Engineer: How does a small helical binder grip a surface that mixes greasy side chains with charged ones, spread over helices and loops? The target is a YbaB/EbfC family DNA-binding protein from Streptomyces.

Target sequence: MEDSVEQELQEALSEFARHRDALMRAQQDVAALSVTVRSKDRAVEVTVGAGGELNALRFLNDKHKEMSGQKLAAAVMETITAARTEVVARATEHLDSVAGIGSGLAMSGLEDLDLDAMLKSLGVEMPTDGANRGGGSRG

Starting binder, 68 residues: SIIIRILIKQITRFFKFFARYIIKVFEKKGKDEKELRRAMKEFLKDFYESLEILEKIQELLDKIFNNN

Co-folded model of the target and the binder:
Amino acid sequence: MEDSVEQELQEALSEFARHRDALMRAQQDVAALSVTVRSKDRAVEVTVGAGGELNALRFLNDKHKEMSGQKLAAAVMETITAARTEVVARATEHLDSVAGIGSGLAMSGLEDLDLDAMLKSLGVEMPTDGANRGGGSRG
Amino acid sequence: SIIIRILIKQITRFFKFFARYIIKVFEKKGKDEKELRRAMKEFLKDFYESLEILEKIQELLDKIFNNN
């Protein structure tokens, strides 16, 4: 009986460590994202980083010389928007991989206990859903 | 944003699961309250580190939308 409970705890610890390691790797991969996108007519190429910052802007052919300033500016902004959308898509792919790992976590028995009461007896406060901490831009 | 909320919920459920089993193990072995509190603090540290990682990811994504 005690060995079975301890074995389940070790397995859960291992699963949690795998999930945290995957999340840390995803954060590193997201932070290293660099996306290069070309406009449809291939006149403009932009490179954006993980935060959407514009790191490079190139004109690939002479078509920009025959565009009005207004049209060229619009093409540049459209290309930047497309690159930023791609950064989000790639970041989401990394996070989806981590969520897949988390869906496999063993959760048996968790709902049987009043965890809030247990944590109070230890003097530990349980965060509700992490919104106050995980929100970043909200806090 | 939706995926980050999913990950927060997964981590929270995992923390609840772990906290229960840590307490259960110590009750079975004859509870040493100091060791139990220490083990729980270490696990809570890992939980907050996971939330901090998610916060960093959210901050990166927020920069994209703040450049509008």

Analyst: It has to cover the nonpolar patches without burying unpaired charges, using its two helices. Every structure and outcome here is a computed prediction, not a laboratory measurement.

Engineer: What does editing the binder's second helix with I57L/L60I do?

Analyst: It is predicted to be harmless. Both residues keep their target partners, Gln27 and Leu95 for position 57 and Ala31 for 60, and both reach Val30. These similar side chains bring no gain, so the starting design stays.

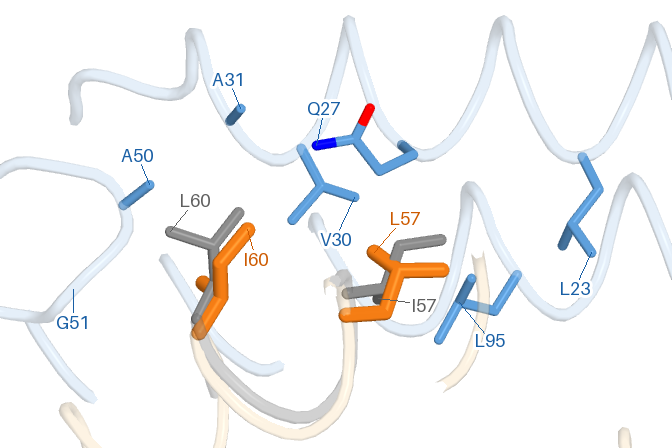
I57L/L60I near target Gln27, Val30, Ala31 and Leu95, with old side chains gray, new ones orange and target residues blue. Dashes in these pictures mark polar contacts in a single prediction; a bond that most other predictions lack is treated as absent in the text.

Engineer: And K16R/I57V?

Analyst: Predicted binding is essentially unchanged, so neither is kept. Binder Arg16, in the first helix, forms a salt bridge with target Asp116 but leaves Met126 and nears the positive Arg133, effects that may cancel. Binder Val57 keeps the isoleucine's partners.

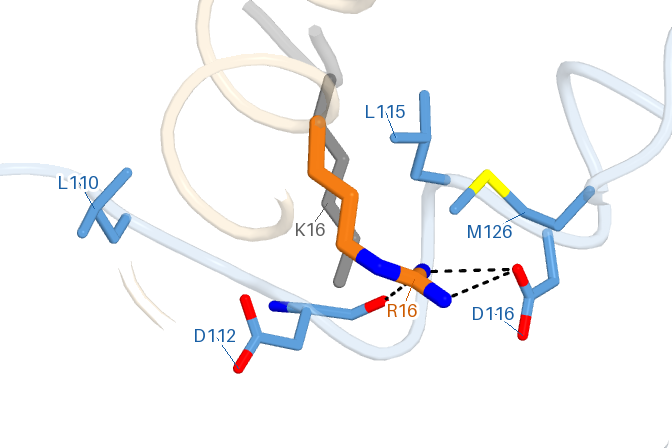
K16R beside target Leu115, Asp116 and Met126.

Engineer: What about K24R/D46T/E49D?

Analyst: This step is predicted to strengthen binding greatly and becomes the best design so far. The salt bridge to target Arg20 passes from binder position 46 to Asp49, while Thr46 lies against target Phe16 and Arg20. Binder Arg24 only grazes the target. An uncharged residue may suit the aromatic neighbor better, though no edit is isolated.

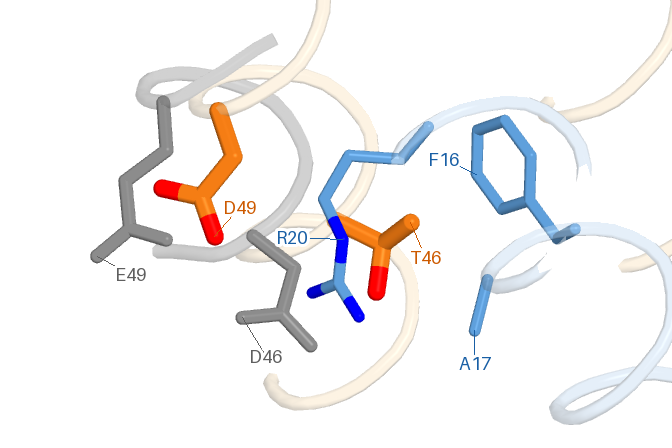
D46T/E49D beside target Phe16 and Arg20.

Engineer: From there, I8Y/L54F?

Analyst: It is a much poorer predicted binder and is dropped. Binder Tyr8 gains a hydrogen bond to the target's Gly130 backbone, but Phe54 hardly reaches target Leu23, where leucine sat snugly. The ring may fit badly there.

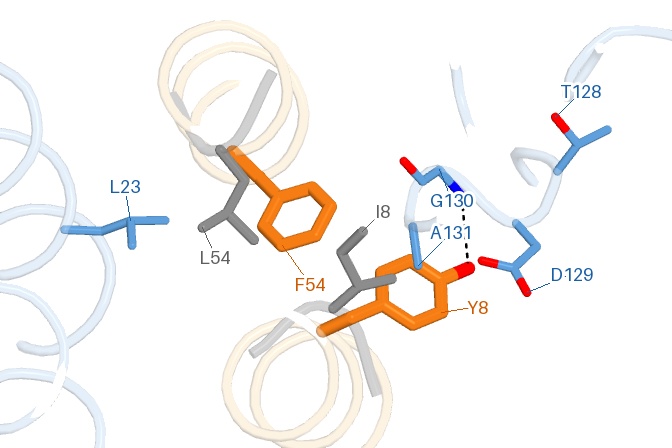
I8Y/L54F with target Leu23, Asp129 and Gly130.

Engineer: How does F17Q/E33D/L51V fare?

Analyst: It underperforms in silico and is set aside. Binder Gln17 still meets target Met107, but is polar for so greasy a partner, and the shorter Asp33 loses target Leu122. Position 51 makes no lasting contact either way. Binder Gln10 also loses its hydrogen bonds.

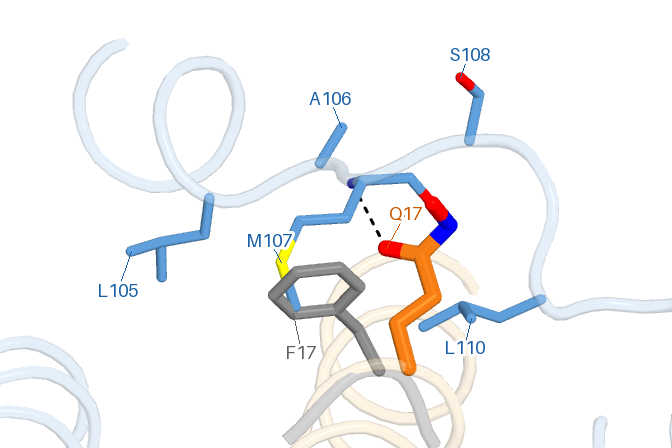
F17Q near target Leu105, Met107 and Leu110.

Engineer: What happens with D49G/D62W?

Analyst: The pair is predicted to destabilize the complex severely and is discarded. No reliable pose emerges. Glycine removes the charge that paired with target Arg20 and favors helices poorly, but the bulky tryptophan at a marginal contact could also contribute.

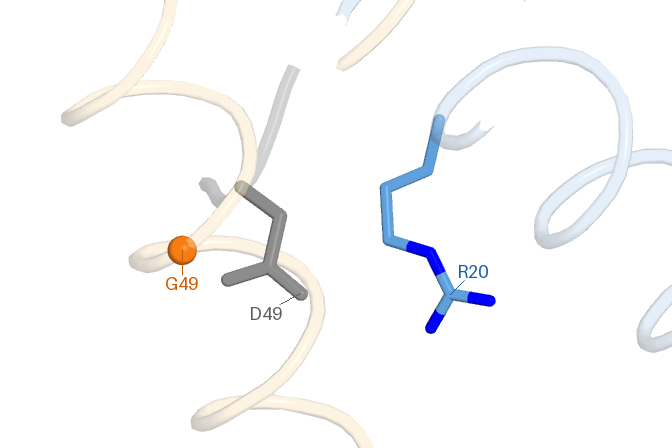
D49G beside target Arg20.

Engineer: And E33K/F47I/L54R?

Analyst: This is predicted to be very harmful and is rejected, again with no trustworthy placement. Binder Phe47 had touched target Phe16 and Pro127, Glu33 had met Leu122, and Leu54 had met Leu23. Losing a ring and bringing positive charges to leucines are plausible costs.

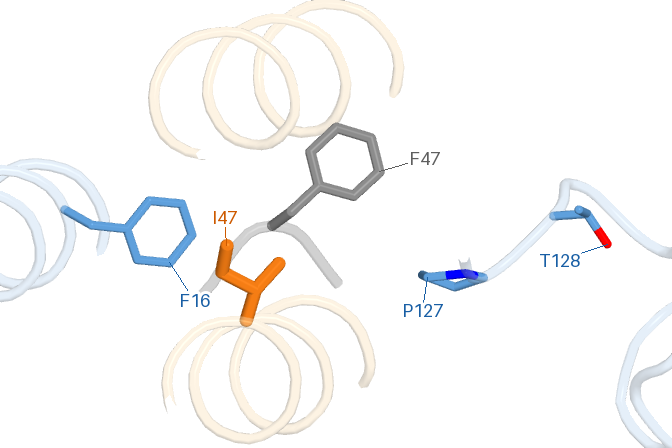
F47I near target Phe16 and Pro127.

Engineer: What does I23V/V25M/E42H do?

Analyst: It is predicted to weaken binding and is not kept. Binder Val23 retains target Met118 and adds Leu122, while position 42 still just brushes Leu13. Binder Met25 loses target Val5, so a compact side chain may fit better there.

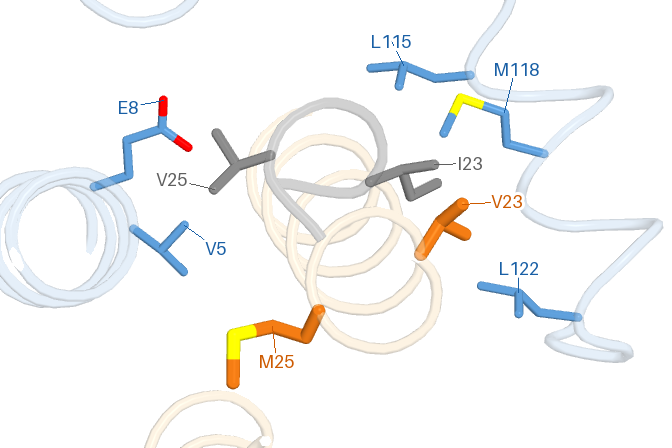
I23V/V25M with target Val5, Met118 and Leu122.

Engineer: How about Q10M/L44F?

Analyst: It underperforms badly in silico and is dropped. Binder Gln10 hydrogen-bonded to target His19 and the Ala99 backbone, whereas methionine merely rests against them. That loss may matter, although binder Phe44, which adds target Met126 to Pro127, cannot be cleared.

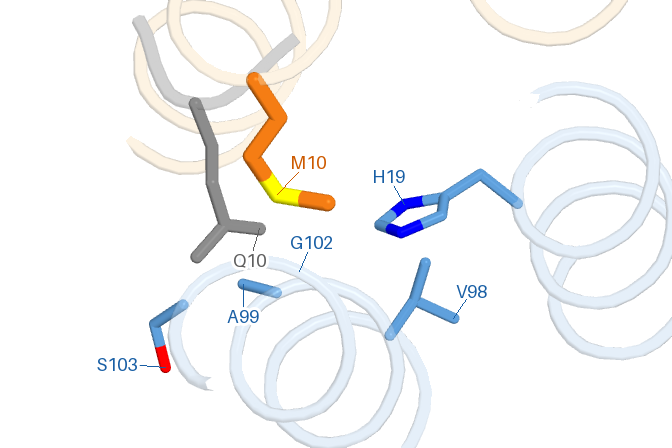
Q10M beside target His19, Ala99 and Gly102.

Engineer: And Q10N/A19M?

Analyst: Predicted binding holds level, and the best design so far stands. Binder Asn10 preserves the hydrogen bonds to target His19 and Ala99, suggesting that the amide matters more than its reach. Binder Met19 loses target Leu115, and the pose shifts.

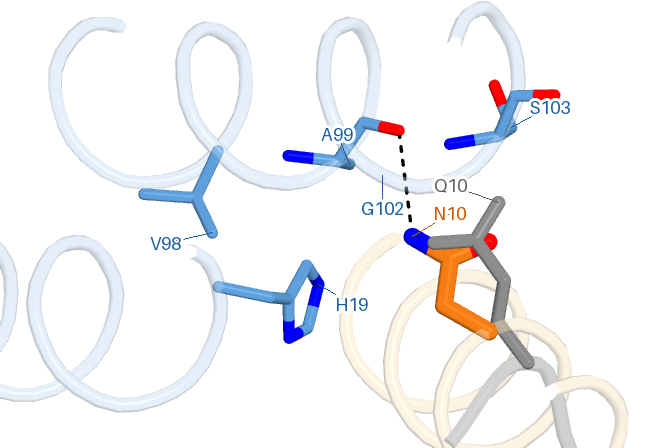
Q10N near target His19 and Ala99, with the old binder laid onto the new pose.

Engineer: What about F15Y/R20T/F43W?

Analyst: This is a poorer predicted binder, so it is left behind. Binder Tyr15 trades target Phe16, Leu119 and Pro127 for Met126. The short Thr20 loses target Leu110 and Leu115, which arginine's long chain reached, and Trp43 loses target Leu9. Any of these could contribute.

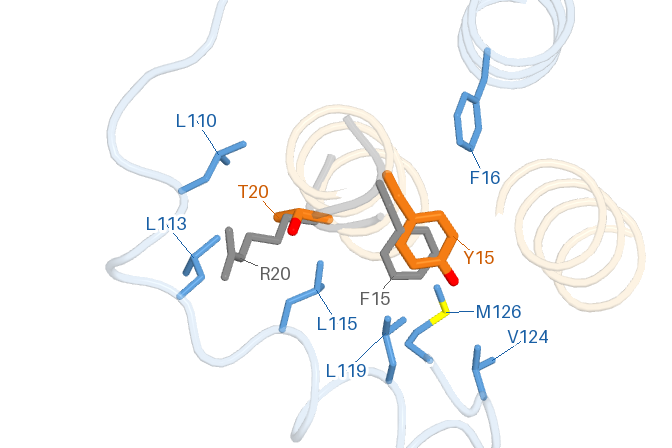
F15Y/R20T with target Phe16, Leu110, Leu115 and Met126.

Engineer: And F15Y/I23S/E35V?

Analyst: It is predicted to be harmless, though it is not adopted. Binder Tyr15 and Ser23 lose their nonpolar partners, and Val35 skims target Glu6. A new salt bridge from binder Arg24 to target Glu8 might compensate, but the contacts explain this poorly.

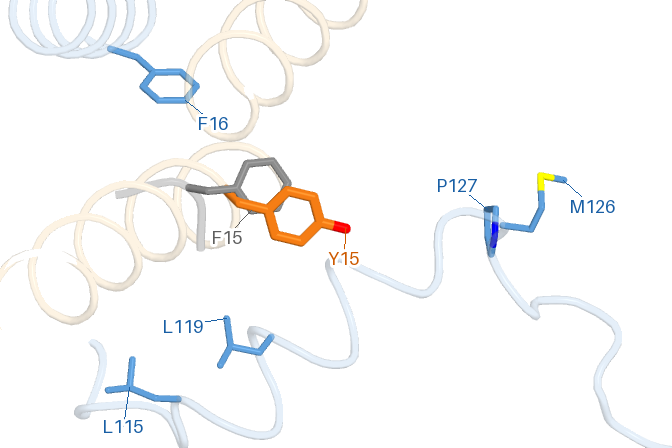
F15Y near target Phe16, Leu119 and Pro127.

Engineer: What does K16R/N67F do?

Analyst: It is predicted to stabilize the complex and becomes the best design so far. Binder Arg16 again pairs with target Asp116. Near the binder's end, Phe67 gives up a backbone hydrogen bond to target Arg84 but lies against that residue and Gly52, where the missing side chain may leave room for a ring. K16R brought no gain earlier, which hints at Phe67, but the background and accompanying edit differed.

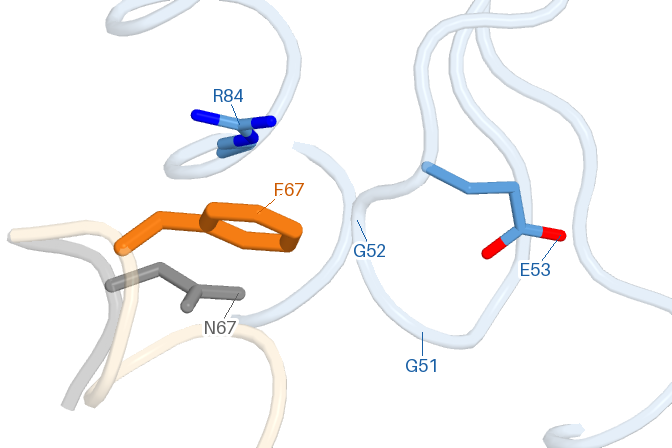
N67F beside target Gly52 and Arg84.

Engineer: Building on that, R24Q/V25I/E55K?

Analyst: Predicted binding weakens, so these are dropped. Binder Ile25 keeps target Val5 and Glu8, while Gln24 and Lys55 lose faint loop contacts. The pose moves and binder Arg16 parts from target Asp116, a possible indirect cost.

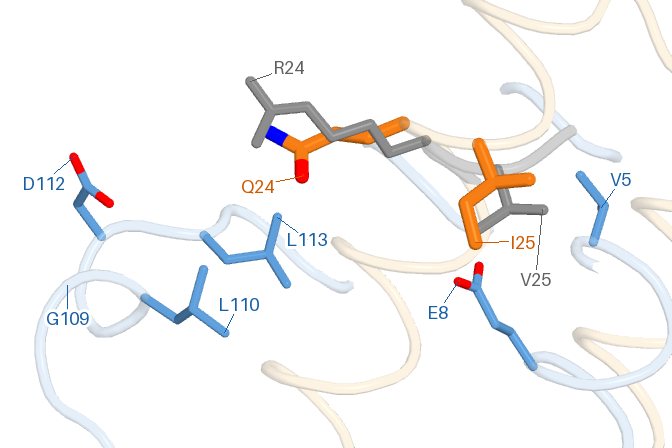
R24Q/V25I with target Val5, Glu8, Leu110 and Asp112.

Engineer: How does F18L/T46D/F67N fare?

Analyst: It is predicted to weaken binding sharply and is rejected. Binder Leu18 loses target Glu15, and Asn67 loses Gly52. Binder Asp46 regains its salt bridge to target Arg20, but that does not rescue the design, perhaps because it puts a charge back beside target Phe16.

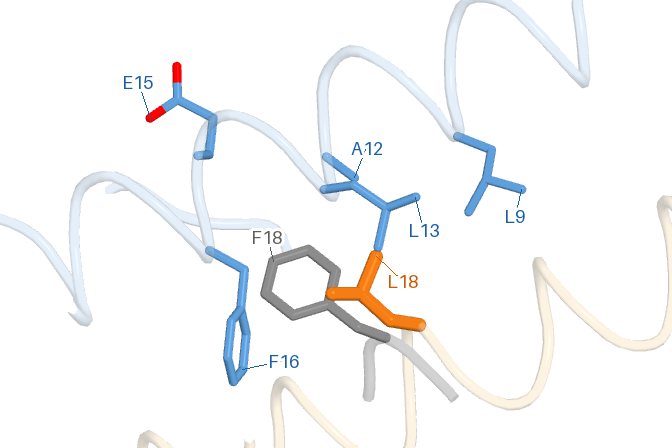
F18L beside target Ala12, Glu15 and Phe16.

Engineer: And F15Y/K28A/K56V?

Analyst: This is a far poorer predicted binder and is discarded. Binder Tyr15 loses target Phe16 and Pro127, Ala28 stays clear of the target, and Val56 gains packing on target Gln27. Since F15Y was tolerated in another combination, the contacts leave so large a drop unexplained.

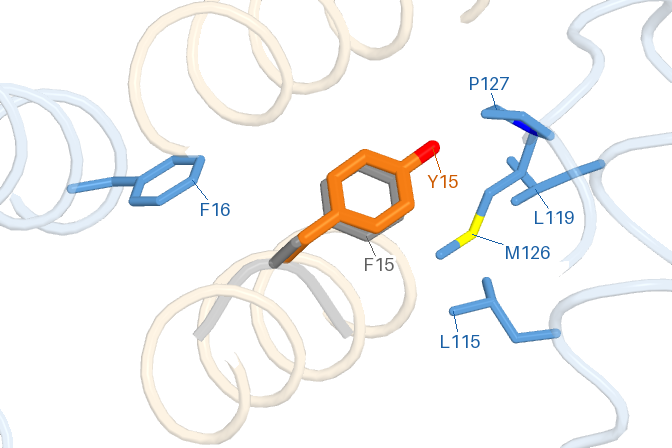
F15Y near target Phe16, Leu119 and Met126.

Engineer: What about T12I/E33R?

Analyst: The pair is predicted to be harmful and is not kept. Binder Ile12 loses a faint touch on target Thr128, and Arg33 loses Leu122. Contacts of the binder's first-helix phenylalanines also rearrange, so the cause may be indirect.

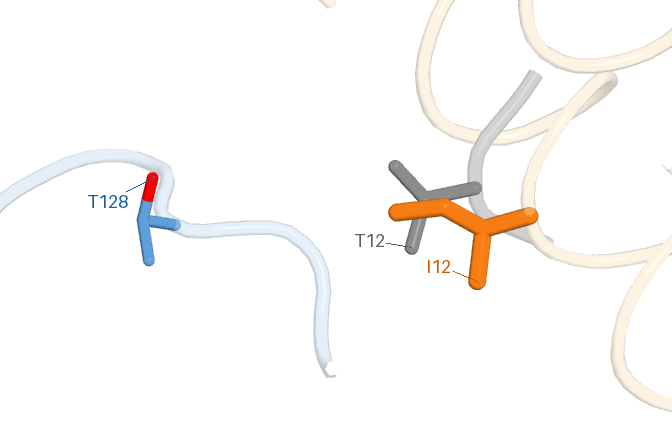
T12I near target Thr128.

Engineer: And F14S/I57L?

Analyst: It underperforms in silico and is dropped. Binder Ser14 gives up the ring's packing on target Gly102 and Leu105. It hydrogen-bonds to target His19, while binder Gln10 loses that bond. Binder Leu57 adds target Val30, as when it was tolerated earlier, making the missing ring the likelier cause.

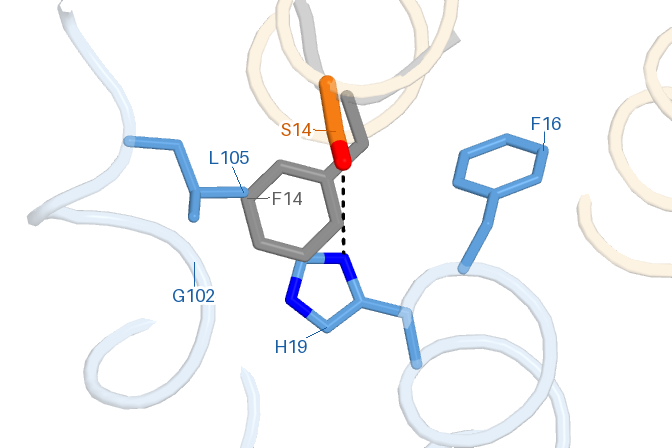
F14S among target Phe16, His19, Gly102 and Leu105.

Engineer: What does E33I/I53L/L61I do?

Analyst: It is predicted to destabilize the complex greatly and is rejected. Binder Leu53 loses target Leu23, Ile33 loses Leu122, and Ile61 no longer brushes Ala91. The pose shifts, suggesting that shape matters even between equally greasy side chains.

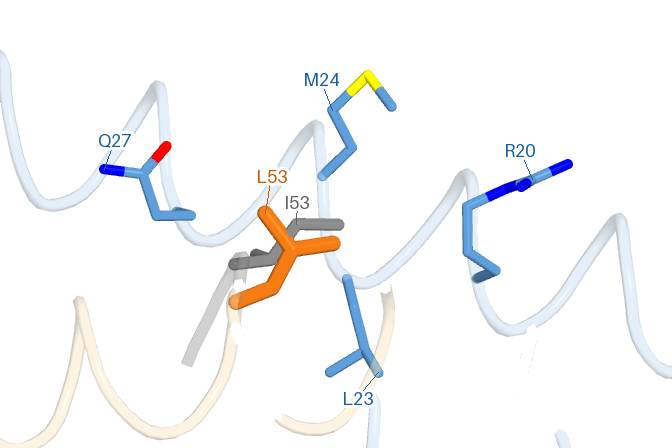
I53L beside target Leu23, Met24 and Gln27.

Engineer: Which design is best overall?

Analyst: The one combining K24R/D46T/E49D with K16R/N67F. It is a far better predicted binder than the start, with a confidently modelled interface.

Final sequence: SIIIRILIKQITRFFRFFARYIIRVFEKKGKDEKELRRAMKEFLKTFYDSLEILEKIQELLDKIFNFN

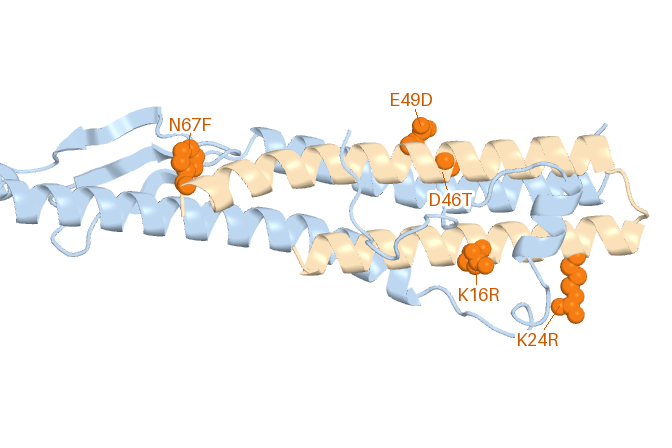
The whole final complex, with the target pale blue, the binder pale orange and side chains that differ from the start as orange spheres.

Engineer: So what does this target want from a binder?

Analyst: The predictions favor an aromatic core, with binder Phe14, Phe18, Phe43 and Phe47 around target Phe16, and Phe17 against the Met107 loop. Aliphatic Ile53 and Leu54 cover target Leu23, position 57 accepts isoleucine, leucine or valine, and Phe67 lies against target Gly52 and Arg84.

The favored polar groups have specific partners: an amide at binder position 10 for target His19 and the Ala99 backbone, Asp49 for target Arg20 with uncharged Thr46 nearby, and Arg16 for target Asp116. Binder Arg20 offers a long chain to the target's leucines.

The predictions argue against shrinking the core rings, removing the amide at position 10 or the acid at 49, and putting bulk or charge at 54. Designs replacing binder Glu33 also fare worse. Because the edits came in groups, these preferences remain inferences.